# Tuning a minibinder against an ArsR-type domain

The target is an HTH arsR-type domain-containing protein, from a family of helix-turn-helix DNA-binding regulators. Its binding site is a largely helical surface with a hydrophobic middle and charged edges.

The target sequence, which may be one domain of the protein: MVALVHPAREQLRIEDVLEALANPIRLRIVHRLAAGEELTCGTTLPEVSKSTASHHWRVLREGGVLFQRRVGRTVLMSLRREDLDARFPGLLASVLAAVDSD

The starting design, a 93-residue minibinder: HEDDDREDRVADPIQEVANRVAPDQFDRSRLNRALQRLIRIIARKYRRRRRRRRRRRRHHRGGGDDDDDEIEEDYEDDDDDYDDDYDDDEDDG

Predicted starting complex, target first:
């Protein structure tokens, strides 16, 4: 199985992470992943086209915000909380808290 | 005044953490632009889920063919060159 490419923890850059988060569609993806443990690509963003959703998943993955893994024919997505907390302590939590409080 | 309070409540925690954890070597302009965009999006609560008015008439002005019309449902949130949402209240006041 060909592994999906993710940046290593030590390769994460704060500007890439924040650029990946700075979009309303991608914030919605991240917010849904924060409420659940792992979601499929189809259940994460059903309100947009599949090509649009795939673009945004890729931006989040390459920015280091989410992790994708294949299980059979399904791709599961989850937040890279431990990596983000290790590299940028509190950053993801501050964004999620702001999204929830509004 | 109330909008300022909400935007500050969103901005202060995120900016403080980002400043604290940013490494010494990073692209400050990219970071600041991403932070500003992120804060604005959150303060508006994703109000612009999709364009409720159709996107404005194509810029082609009469020259457009049918092929161009097939792309009109693109994602307006990438449209930063609209002049109107330019922030007017940056008076030195």

The binder's first helix lies against target residues F88 to V95. Its second runs from the target's E15, D16 and E19, across L18, L21 and L27, to A98 and V99.

Every structure and outcome here is computed rather than measured, with effects on binding inferred from predicted complexes. A script picks the substitutions, which are always in the binder, and each candidate is built on and compared with the baseline, the best design so far.

## 1. Y46W

With Y46W, the modelled interface improves, and this candidate becomes the baseline. Near the far end of the second helix, tyrosine rested against the target's V99. Tryptophan instead packs on the target's S101 and D102 and hydrogen bonds to the backbone of A98 and S101.

The binder also shifts, letting its R49 bond to the target's S101 backbone and its R53 form a salt bridge with D102. The larger indole ring probably reaches the target's tail in a way tyrosine cannot.

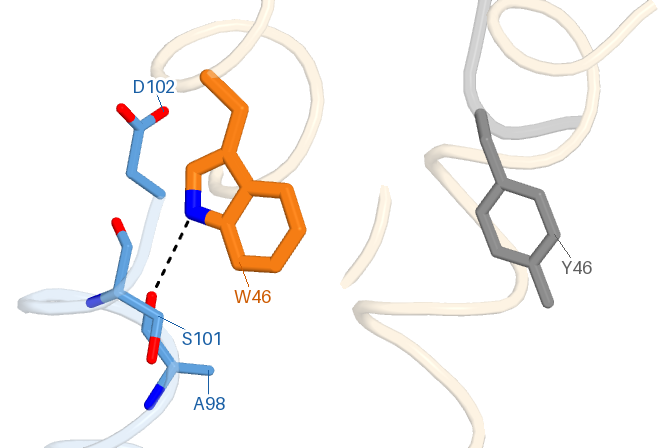
Y46W beside target A98, S101 and D102, with the old binder laid onto the new pose, the old side chain gray, the new one orange and target residues blue. Throughout, dashed lines are the polar contacts of just the one model drawn; a bond that most other predictions lack is treated as absent in the text.

## 2. R9H, P13R and V21A

R9H, P13R and V21A all change the first helix, and the modelled interface deteriorates. Position 9 stays clear of the target, and position 13 only grazes its S94 either way. Valine 21 lay against the target's F88 and P89, but alanine reaches only F88. The binder moves, and its L38 and I42 lose contact with target V95 and V99, respectively. The smaller side chain is a plausible cause, though it is not isolated.

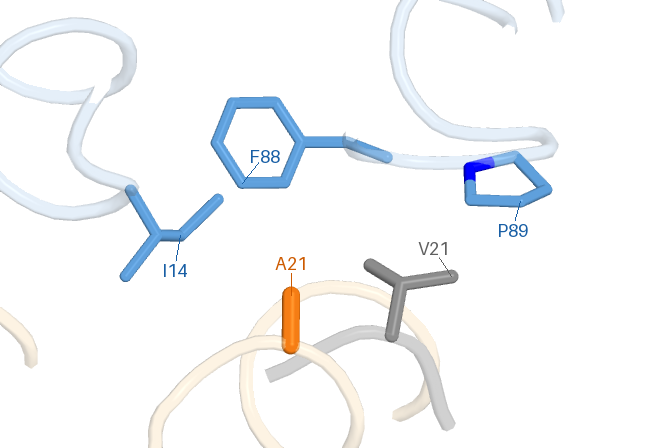
V21A with target I14, F88 and P89.

## 3. V10I and K45I

The modelled interface improves with V10I and K45I, and both are carried forward. Neither old residue had a steady contact. Now I10, in the first helix, brushes the target's A98, and I45, in the second, brushes its L27.

The pose also changes so that the binder's third helix engages, with Y75 on target L27 and E72 paired with target R32, though near the like-charged E47. Extra nonpolar surface may favor this arrangement, but neither isoleucine can claim the credit alone.

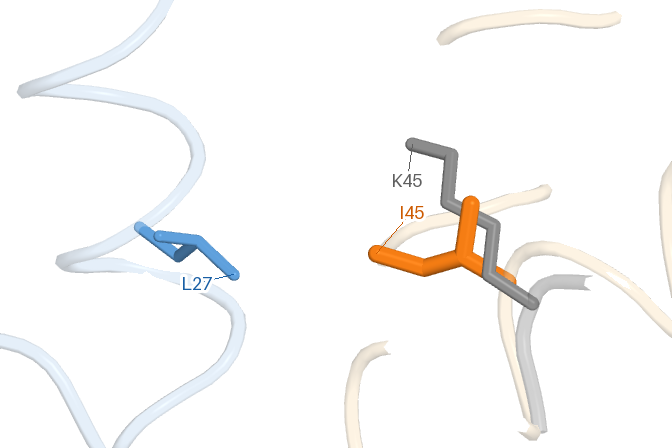
K45I next to target L27.

## 4. R30V, R50P and D78T

Combining R30V, R50P and D78T makes the modelled interface deteriorate sharply. R30, early in the second helix, formed salt bridges with the target's D16 and E19, whereas valine merely skims E15. Position 50 trades a faint contact with target D102 for one with R28, and loop residue 78 moves from target P24 to I25 as the pose shifts. Both the lost charge and a helix-disrupting proline could contribute.

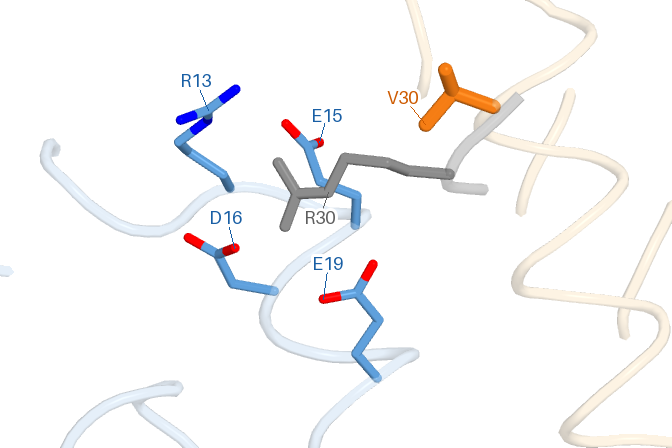
R30V with target R13, E15, D16 and E19.

## 5. V21N and W46F

Under V21N and W46F, the modelled interface deteriorates substantially. Asparagine keeps the contact with target F88 but swaps packing on P89 for a hydrogen bond to its backbone. Phenylalanine still touches target S101 but gives up D102, and its ring has no donor to replace tryptophan's hydrogen bonds. Either change could be responsible.

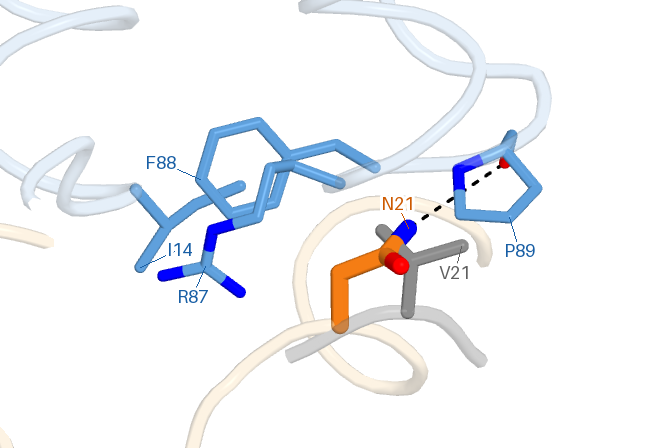
V21N with target I14, R87, F88 and P89.

## 6. L31A, I41R and W46F

L31A, I41R and W46F together bring a large deterioration in the modelled interface. All sit in the second helix. L31 covered the target's hydrophobic I14 and L18, while alanine touches only E15. Arginine at 41 keeps target N23 and P24 but loses A22, and F46 packs on the target's tail without hydrogen bonding. The losses may well add up.

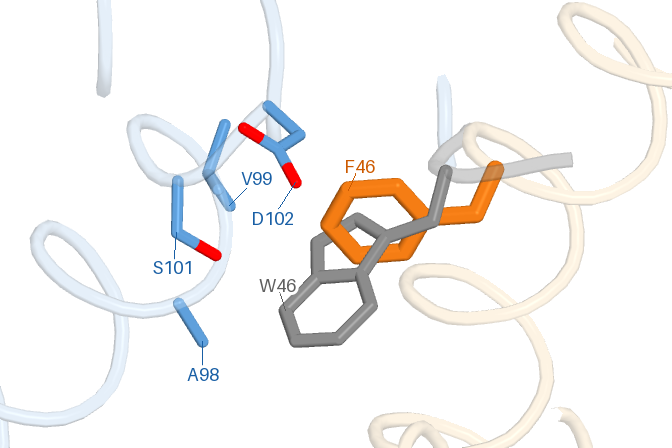
W46F with target A98, V99, S101 and D102.

## 7. D24R and D85E

After D24R and D85E, the modelled interface is essentially unchanged, so the baseline stays. Loop position 24 has no lasting target contact with either charge. D85, also in a loop, had a salt bridge with the target's R26 that glutamate does not keep, suggesting this pairing contributes little.

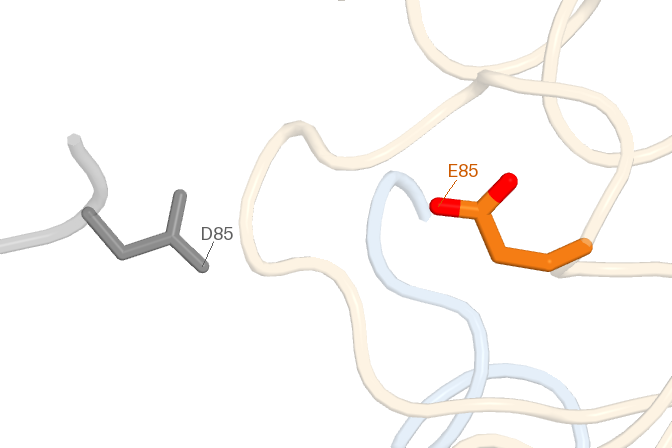
D85E, with the old binder laid onto the new pose and no target residue close enough to be drawn.

## 8. I41Q and R49G

The modelled interface deteriorates steeply with I41Q and R49G. Glutamine touches the same target residues as isoleucine, A22, N23 and P24, but puts a polar group on that small patch. Glycine loses R49's hydrogen bonds to the target backbone at V99 and S101, and may also loosen the second helix. The binder shifts, and the blame cannot be divided between the substitutions.

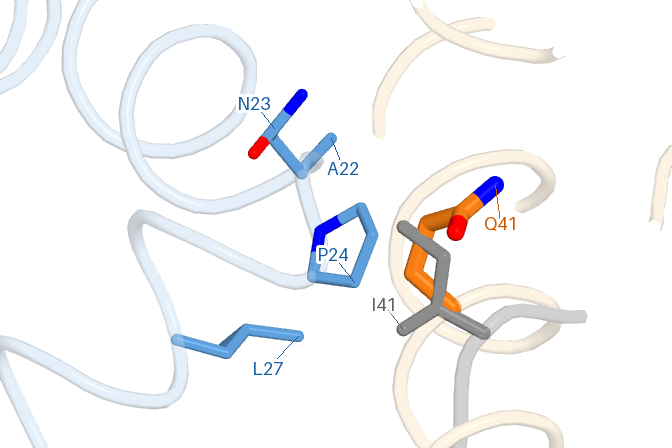
I41Q with target A22, N23, P24 and L27.

## 9. V21L and I42L

V21L and I42L keep both positions hydrophobic, and the modelled interface deteriorates. L21 in the binder holds on to target F88 but exchanges P89 for I14. The binder's L42 adds target L27 to A98 and V99. However, the pose changes, pulling the binder's own I14 off target S94 and V95. Side-chain shape seems to matter as well as hydrophobicity.

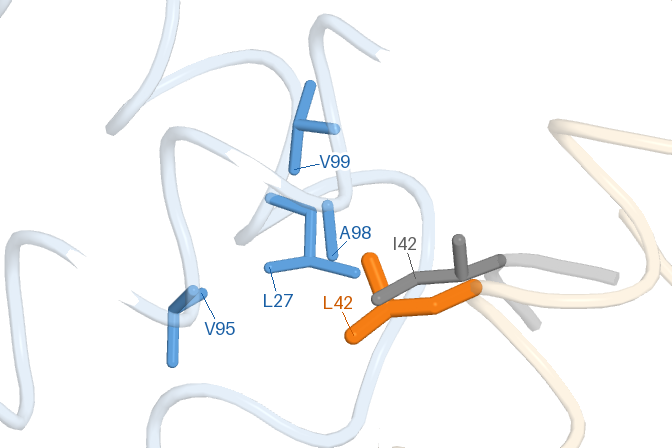
I42L with target L27, V95, A98 and V99.

## 10. V21N

With V21N alone, the modelled interface deteriorates. Asparagine again replaces packing on target P89 with a backbone hydrogen bond, and the binder's V17 slips off target S94. The new bond apparently cannot repay the loss of a snug nonpolar fit. Candidate 5 fell further from this same baseline, which implies that W46F carries its own cost.

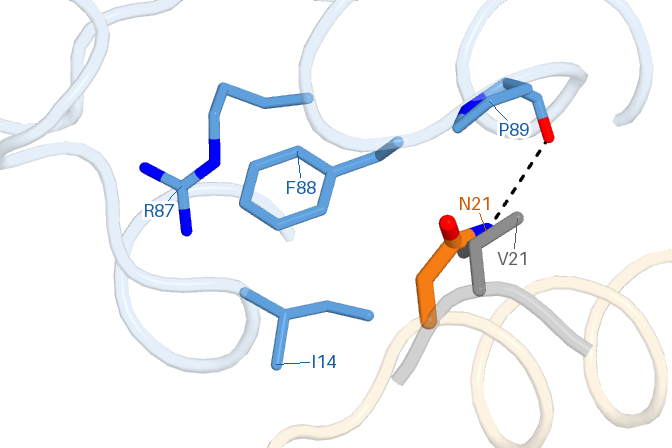
V21N alongside target I14, R87, F88 and P89.

## 11. Y75F

Y75F leaves the modelled interface about level and is not kept. In the third helix, phenylalanine preserves tyrosine's packing on target L27 and R28 and adds H31 and V99. The hydroxyl looks dispensable, and the extra contacts bring no evident gain.

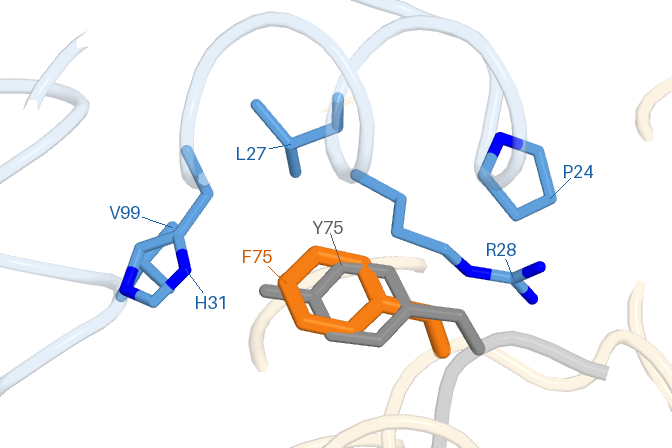
Y75F with target P24, L27, R28, H31 and V99.

## 12. F26V

The modelled interface holds steady with F26V, and the baseline stands. In the loop between the first two helices, phenylalanine only grazed target I14 and E15, while valine packs on E15. Meanwhile the binder's E72 switches its salt bridge from target R32 to R28. A large ring seems unnecessary at this edge.

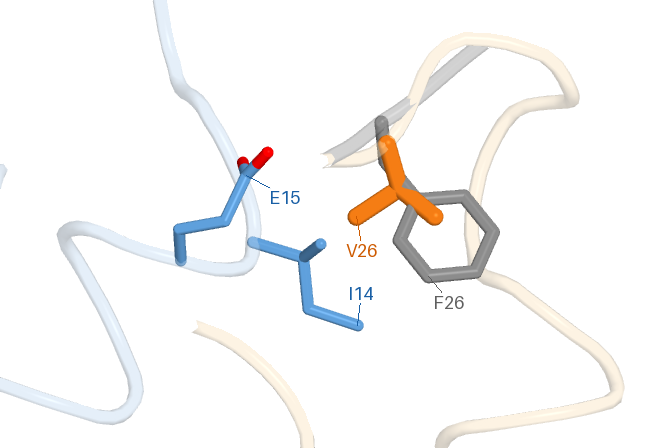
F26V beside target I14 and E15.

## 13. R30K

R30K makes no real difference to the modelled interface and is not adopted. Lysine retains the salt bridges to target D16 and E19, and avoids arginine's close approach to the like-charged target R13. Either positive side chain appears to suit this acidic patch.

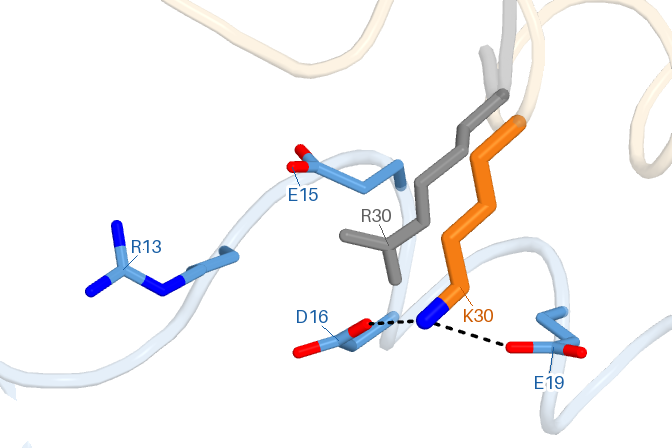
R30K with target R13, E15, D16 and E19.

## 14. R50Q, D78Q and Y82F

With R50Q, D78Q and Y82F, the modelled interface improves, giving a new baseline. Position 50 still only skims target D102. Loop residues 78 and 82 let go of target P24 and H56, respectively, and the binder's W46 loses its bond to target A98 and its packing on S101. These contacts do not explain the gain, and no single substitution can be credited.

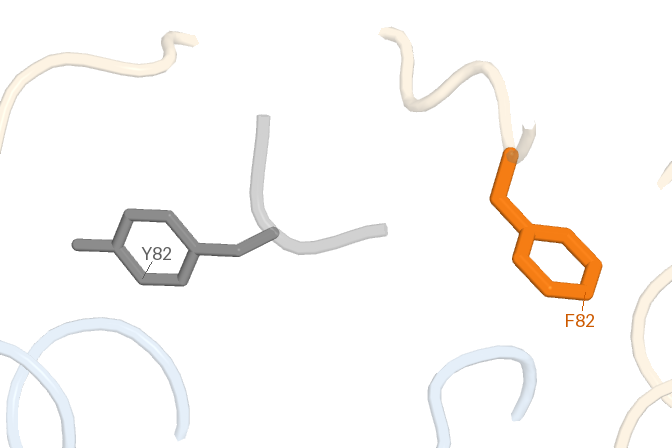
Y82F, with the old binder laid onto the new pose and no target residue near enough to be drawn.

## 15. Q78V

Q78V leaves the modelled interface much as it was, so glutamine stays. Neither side chain makes a steady target contact from this loop, which probably explains why polar and nonpolar residues fare alike.

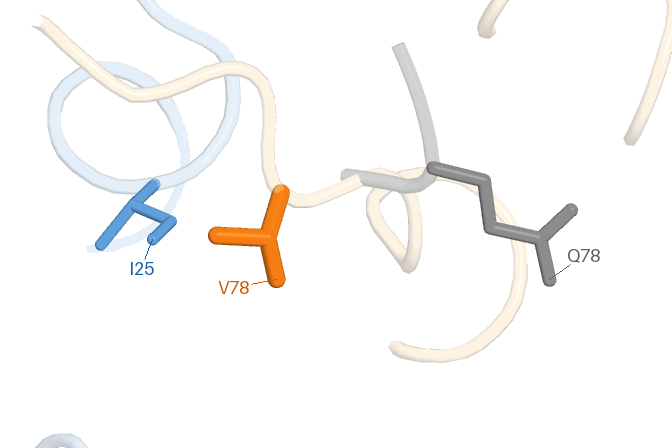
Q78V near target I25, with the old binder laid onto the new pose.

## 16. E72R

E72R reverses a charge in the third helix, and the modelled interface is effectively unchanged. Glutamate formed a salt bridge with target R28, whereas arginine only brushes R28 and E47. The binder's D85 pairs with target R26, which may compensate, or these outlying bridges may simply matter little. The baseline keeps E72.

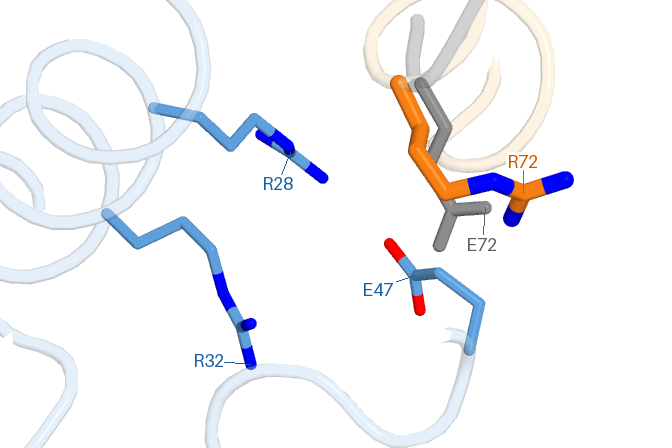
E72R with target R28, R32 and E47.

## 17. E72R, Y86E and D91E

The modelled interface stays about the same with E72R, Y86E and D91E, and none is retained. This time R72 forms a salt bridge with target E47 in place of glutamate's with R28, so either charge can find a partner here. Positions 86 and 91, in the binder's tail, have no steady target contact before or after.

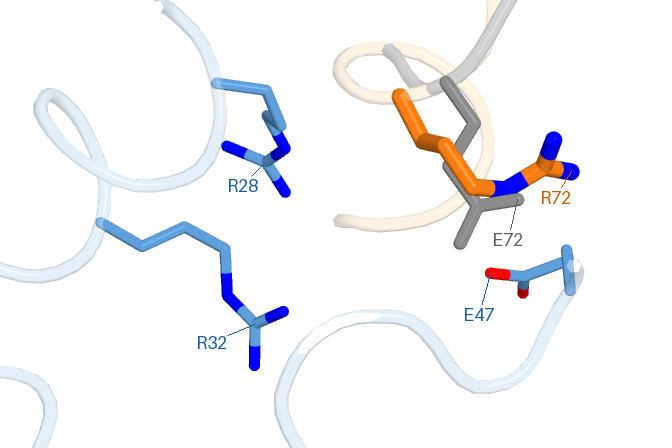
E72R alongside target R28, R32 and E47.

## 18. Y86E

On its own, Y86E has no clear effect on the modelled interface and is left out. Tyrosine made no lasting contact, and glutamate only grazes target H55, consistent with a position outside the main site.

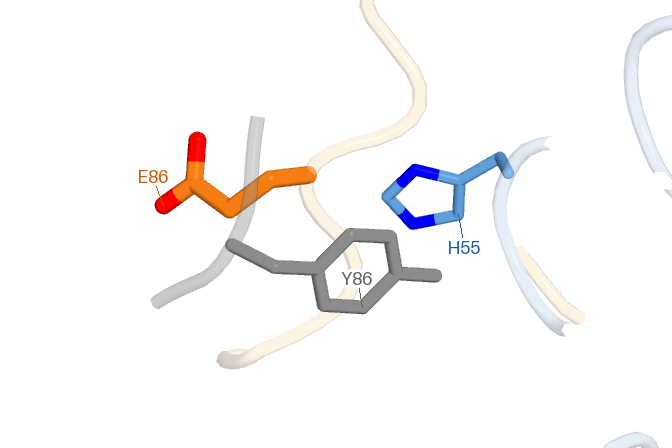
Y86E near target H55, with the old binder laid onto the new pose.

## 19. V21N and W46F

Applied to the current baseline, V21N and W46F cause the modelled interface to deteriorate heavily. N21 once more trades packing on target P89 for a hydrogen bond. F46 touches target D102 but loses tryptophan's bond to its backbone, and the binder's Y75 comes away from target L27 and R28. The result echoes candidate 5.

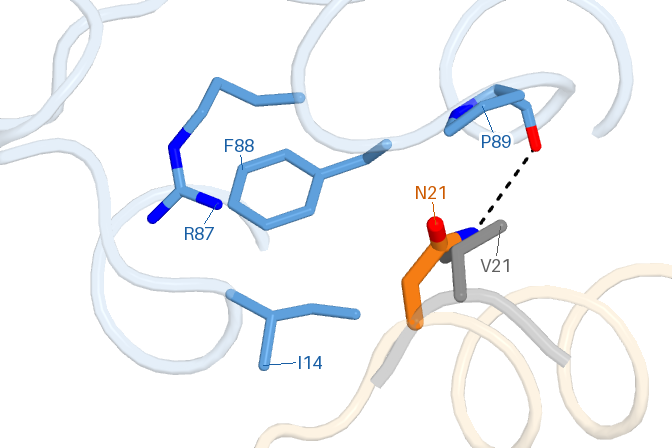
V21N with nearby target residues I14, R87, F88 and P89.

## What this target wants from a binder

The best design is candidate 14, carrying V10I, K45I, Y46W, R50Q, D78Q and Y82F. Its modelled interface is much improved over the start and is predicted with confidence.

Its sequence: HEDDDREDRIADPIQEVANRVAPDQFDRSRLNRALQRLIRIIARIWRRRQRRRRRRRRHHRGGGDDDDDEIEEDYEDQDDDFDDDYDDDEDDG

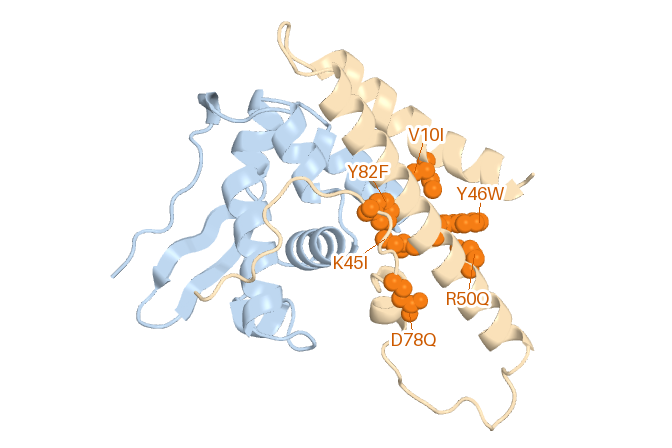
The whole final complex, with the target pale blue, the binder pale orange and side chains that differ from the start as orange spheres.

The predictions favor a hydrophobic face spanning two helices. The binder's I14, V17 and V21 cover target F88 to L91, S94 and V95. Its L31, A34, L35, L38, I41 and I42 follow the target's surface from I14 and L18 past A22 to V99, though many of these were never varied. Position 21 does best with compact, branched valine: every candidate with alanine, leucine or asparagine there loses ground, although only asparagine was tested alone.

At one end of that face, the predictions favor arginine or lysine at binder position 30, opposite target D16 and E19. At the other, they favor tryptophan at 46 over tyrosine or phenylalanine, with R49 and R53 also engaging the target's tail. Isoleucines at 10 and 45 help as a pair. Binder positions 26, 72, 75, 78 and 86 tolerate the changes tried singly.

The predictions argue against shrinking the hydrophobic face or making it polar, stripping the charge from position 30, and putting proline or glycine in the second helix, though most of that evidence comes from combined substitutions. An added hydrogen bond or a longer list of contacts does not by itself mean stronger predicted binding.